User: The target is a leucine-rich repeat domain-containing protein from a Flavobacteriales bacterium.

Target sequence: MNQLKEDLRVIIPDLKFREILKDKYGLVFDSNKTIAYQAIREIRELQISNSKISSLEGIEMFSSLELLNCADNLLTNLDVSQNFELEKLNCPNNKLKHLDISNNIKLQVLVCSSNDFKTLNVSCNHNLRSLYCEQHIEIQY

Starting minibinder: MRERRLRRLFRRAVRRINREREELIREGKVREVSADEFWEMMLASEDEDGVYIVFDGRAFPFTFEDE

Computed backbone of the complex, before any changes:
Amino acid sequence: MNQLKEDLRVIIPDLKFREILKDKYGLVFDSNKTIAYQAIREIRELQISNSKISSLEGIEMFSSLELLNCADNLLTNLDVSQNFELEKLNCPNNKLKHLDISNNIKLQVLVCSSNDFKTLNVSCNHNLRSLYCEQHIEIQY
Amino acid sequence: MRERRLRRLFRRAVRRINREREELIREGKVREVSADEFWEMMLASEDEDGVYIVFDGRAFPFTFEDE
């Protein structure tokens, strides 16, 4: 058993992200804005839209995450490069200037409209079948 | 589902939309759909036999029969 990984604390600096995790998923954070990795390691789905979240820092530790709905937030960055199980991503109506999904090889559904990025590279996303984006985006495939 | 067929269909769909978007709209081969509506549709469907690409609310569905 990997004792080091089981003892990990996950820091989530964004207050609004912690609040919705507490209110919707019953997750309890300590005074240092941390939670035990074991509390989040099995979570497969996060529905955290419309929550005024400015940062999803800490999302990289949700290693079993298959579905992320972060629509209608205030994100300027979204790092899902460690979310290898991700199958469905809903991130429209944010302020993203880029989105790197090259490690999300299981991704099937992406909704990413109403952001600020100009290109989207989907060449690694061989399971992608449903894409909702803005007309002006250059899709690199 | 066959990943190779899906990827080929996806690439064809992107190329055709980029080349022929105004023609596809004129032929009535598009549906208007919001991001929220699209997301709910995709959550409800586990086994799709086609590709859906949406630009600014205009959905361009492509099926394996279009190959």

All structures and binding effects here are predicted by a model, not measured in a laboratory.

What does E3S + W39N do in the first round?

Model: The binder's Glu3 grazes target Asn127, while its Trp39, in helix 2, covers target Leu67, Asn69, Lys88, Leu89, Asn90, Val109 and Val111. The pair brings a large predicted loss, and the binder cannot be placed reliably. Removing the broad ring is the likelier cause, though the mutations are not separated.

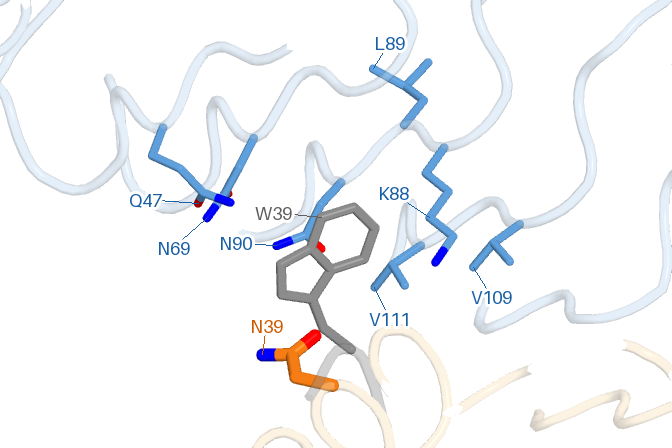
W39N near target Asn69, Lys88 and Val109, with the old side chain gray, the new one orange and target residues blue. Dashes in these pictures mark polar contacts in a single prediction; only those that persist from model to model count as bonds in the text.

User: What about W39F?

Model: This replaces the same tryptophan lying across the target's strands, and the prediction is essentially unchanged. Phe39 keeps every partner except Leu89, so a smaller aromatic ring seems sufficient. The design retains Trp39.

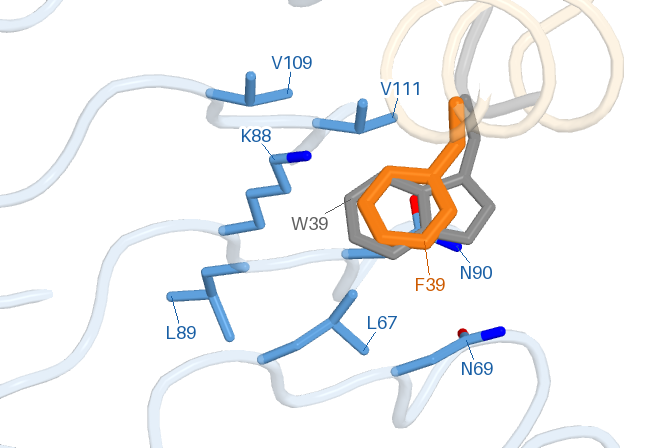
W39F with target Leu67, Leu89, Val109 and Val111.

User: And F38R?

Model: Phe38, also in helix 2, rests against target Val111, Ser130, Leu131 and Tyr132. Arginine is strongly disfavored by the calculation. No dependable binding arrangement emerges, probably because a charged group suits this largely nonpolar patch poorly.

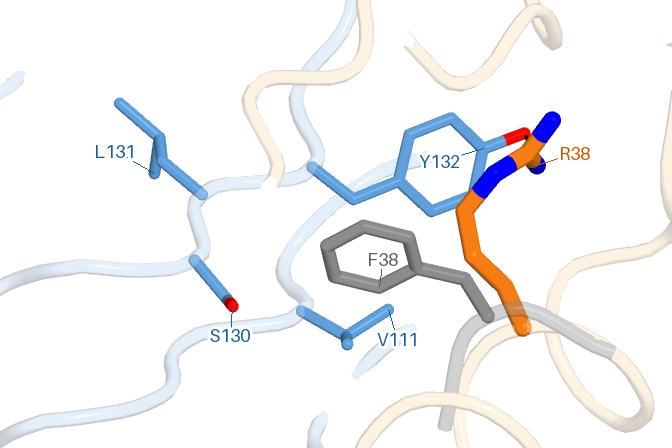
F38R with target Val111, Ser130, Leu131 and Tyr132.

User: How does E48D fare?

Model: Glu48, in a binder loop, only brushes target Arg129. The predicted effect is neutral, and the mutation is dropped. The shorter aspartate has no lasting contact, suggesting that this charge pairing contributes little.

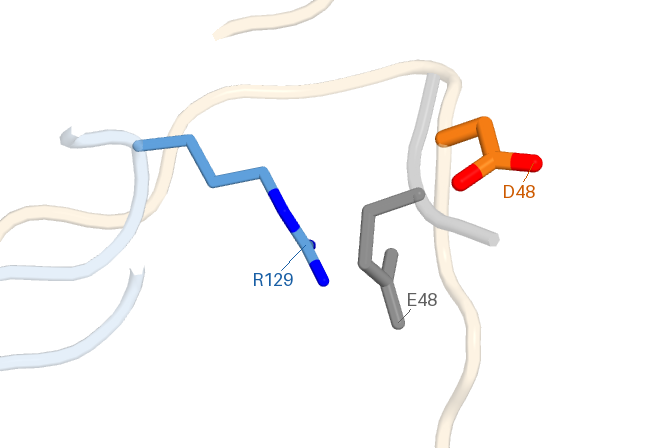
E48D beside target Arg129.

User: What happens with F10M + I53T?

Model: Phe10 in helix 1 meets target Val122, Leu128 and Leu131, while Ile53 in the binder's strand just reaches Leu131. The pair comes out level in the prediction and is not kept. Met10 contacts target Leu128, Arg129, Ser130 and Leu131, and Thr53 stays marginal. Flexible, hydrophobic methionine can apparently stand in for the ring.

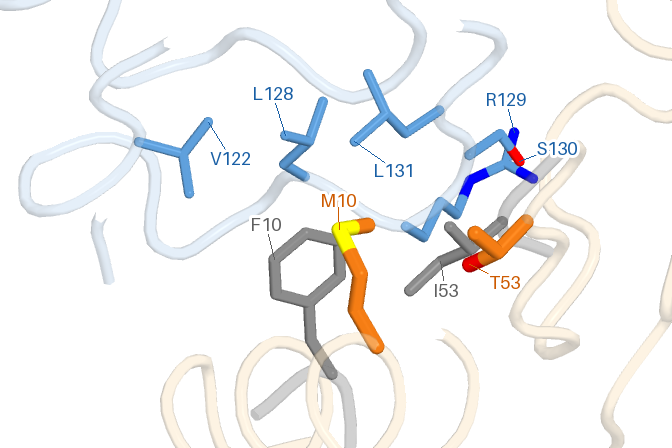
F10M + I53T with target Val122, Leu128 and Leu131.

User: And R11L?

Model: Arg11 in helix 1 lies against target Tyr141. There is no clear predicted gain or loss, so arginine stays. Leucine touches the same ring, which suggests the contact depends on side-chain carbons more than charge.

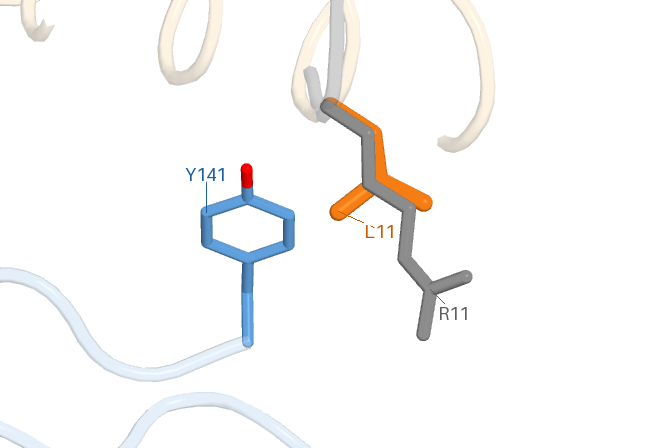
R11L beside target Tyr141.

User: What does W39V do?

Model: Trp39 spans the target patch around Leu67, Val109 and Val111. Valine underperforms in silico, leaving the binder's placement uncertain. Since phenylalanine is tolerated, hydrophobicity alone seems insufficient: the site probably needs a ring's reach and flat face.

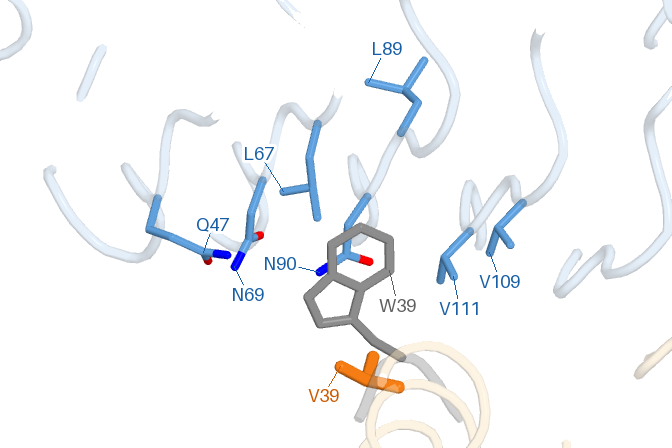
W39V with target Leu67, Val109 and Val111.

User: How about V33G + V54K?

Model: The backbone of binder loop residue Val33 hydrogen-bonds to target Tyr132. Val54 leans on that tyrosine and pairs its strand backbone with target Leu131 and Cys133. The predicted effect is strongly negative, with no trustworthy complex. Lysine may crowd the strand pairing, or glycine may loosen the loop, but this round cannot tell them apart.

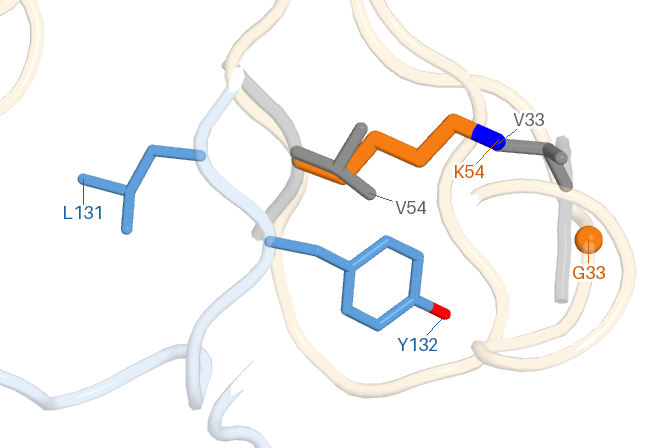
V33G + V54K with target Leu131 and Tyr132.

User: What about R7H?

Model: Arg7 in helix 1 lies against target His126 and hydrogen-bonds to it. Histidine comes out ahead in the prediction and enters the best design so far. His7 still touches His126 but lacks the hydrogen bond. A compact ring may fit more comfortably, though the contacts do not explain the gain.

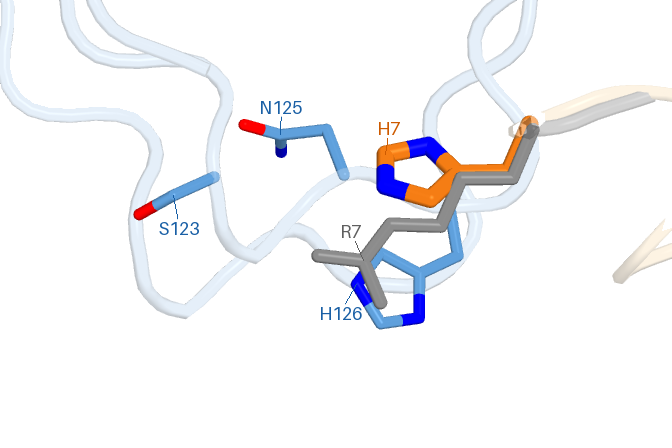
R7H near target Ser123, Asn125 and His126.

User: With His7 in place, what does D49E do?

Model: Asp49, in a binder loop, skims target Arg129. The variant ties with the best design so far in silico and is set aside. Glu49 forms no persistent contact, so its extra length seems to offer little.

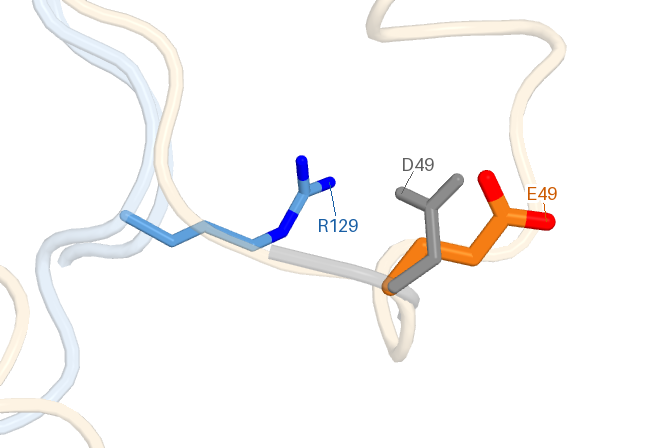
D49E beside target Arg129.

User: And V54A?

Model: Val54 sits in the strand paired with target Leu131 and Cys133, and touches Tyr132. Alanine gives a large predicted gain and is carried forward. It preserves those contacts, while binder Trp39 loses touch with target Asn69. The small methyl group may let the strands settle together more easily, although no new contact confirms this.

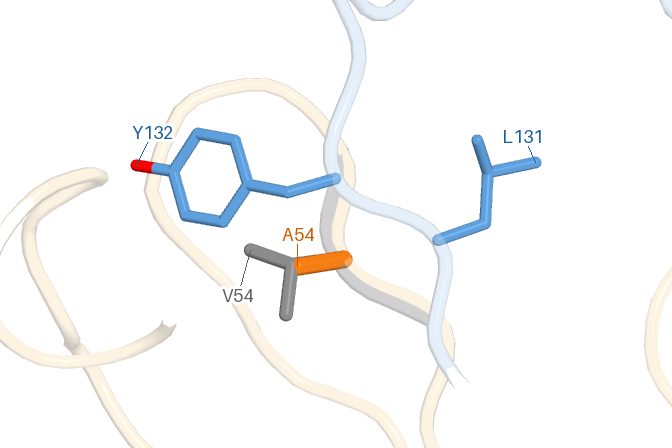
V54A with target Leu131 and Tyr132.

User: What does S34F do on that design?

Model: Ser34, in the loop before helix 2, has only glancing contact with target Tyr132. Phenylalanine comes out far behind in the prediction, and the binder has no reliable placement. A bulky ring may not fit here, or the start of the helix may miss serine's hydroxyl.

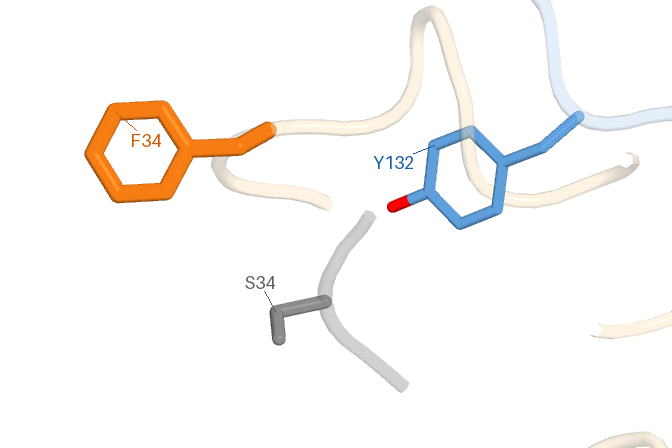
S34F near target Tyr132, with the variant laid onto the earlier design's pose.

User: How does A35P + D49E fare?

Model: Ala35, at the start of helix 2, touches target Tyr132 and makes a backbone hydrogen bond to it. Asp49 now has no stable target partner. The pair outperforms the best design so far in silico, and both mutations are kept.

Pro35 loses the hydrogen bond but nestles against target Pro92 and Tyr132, while Glu49 stays unengaged. Binder Trp39 regains target Asn69, and binder Phe10 loses target Val122. Proline suits helix starts and is the likelier contributor, given the earlier neutral D49E, but it is not tested alone.

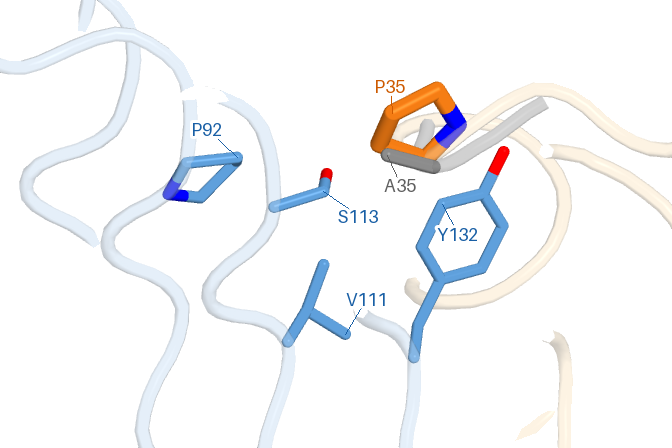
A35P with target Pro92, Val111, Ser113 and Tyr132.

User: What does W39F do in this background?

Model: Trp39 again covers its original patch on the target's strands. The calculation has no real preference, so tryptophan stays. Phe39 gives up target Asn69 and Leu89, while binder Leu43 picks up target Leu67. Either ring appears to cover enough of the site.

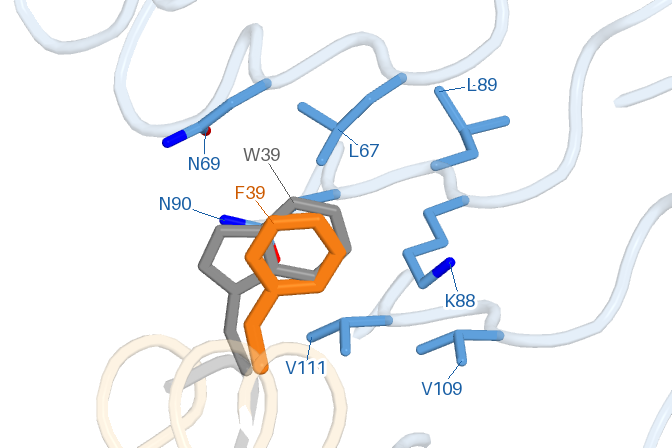
W39F with target Leu67, Asn69, Leu89 and Val109.

User: And E3A + S34T?

Model: Glu3 in helix 1 now rests on target Asn127, and Ser34 lightly touches target Tyr132. Predicted binding is about the same, and neither mutation is adopted. Ala3 contacts target His126 instead, while Thr34 remains at the fringe of Tyr132. Both may be harmless, or their effects may cancel.

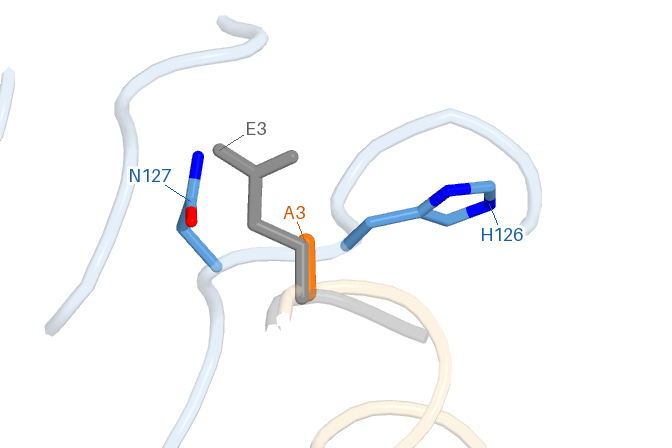
E3A with target His126 and Asn127.

User: What about S34T alone?

Model: Ser34 starts from the same faint contact with target Tyr132. The predicted effect is negligible, and serine stays. Threonine keeps that contact and, unlike phenylalanine, is small and carries a hydroxyl, which may explain why it is tolerated.

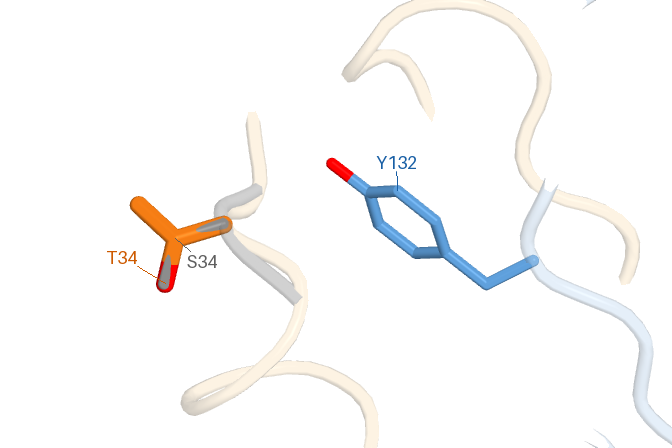
S34T beside target Tyr132.

User: And E3A alone?

Model: Glu3 lies against target Asn127. Alanine performs about equally in silico and is not kept. Its contact again shifts to target His126, suggesting that the acidic side chain is dispensable.

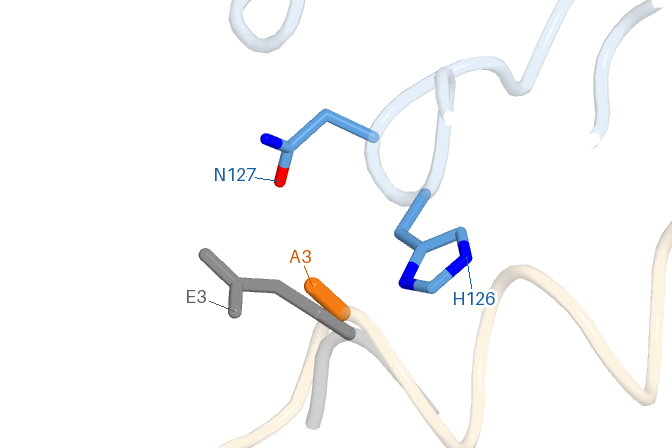
E3A near target His126 and Asn127.

User: Which design is best overall, and what does this target want from a binder?

Model: The best carries R7H + A35P + D49E + V54A, a large predicted gain over the start, with a confidently modelled interface.

Final sequence: MRERRLHRLFRRAVRRINREREELIREGKVREVSPDEFWEMMLASEDEEGVYIAFDGRAFPFTFEDE

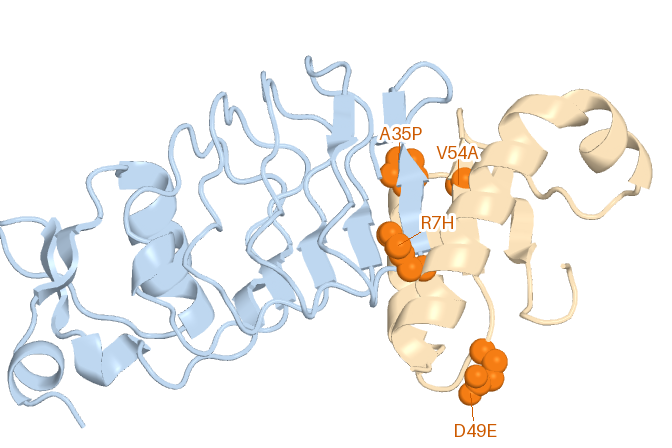
The final complex, with the target pale blue, the binder pale orange and side chains that differ from the start as orange spheres.

The predictions favor a binder strand whose backbone, at positions 52, 54 and 56, pairs with target Arg129, Leu131 and Cys133. Small alanine is preferred to valine at 54. In helix 2, they favor Phe38 against target Val111 and Tyr132, and tryptophan or phenylalanine at 39 across the neighboring strands. Proline probably helps at 35, preceded by serine or threonine at 34. In helix 1, histidine is preferred to arginine at 7, facing target His126, and hydrophobic phenylalanine or methionine appears to serve at 10. Binder positions 3, 11, 48 and 49 tolerate the mutations tried.

The calculations argue against arginine at 38, a small nonaromatic side chain at 39, a bulky ring at 34, and glycine at 33 combined with lysine at 54.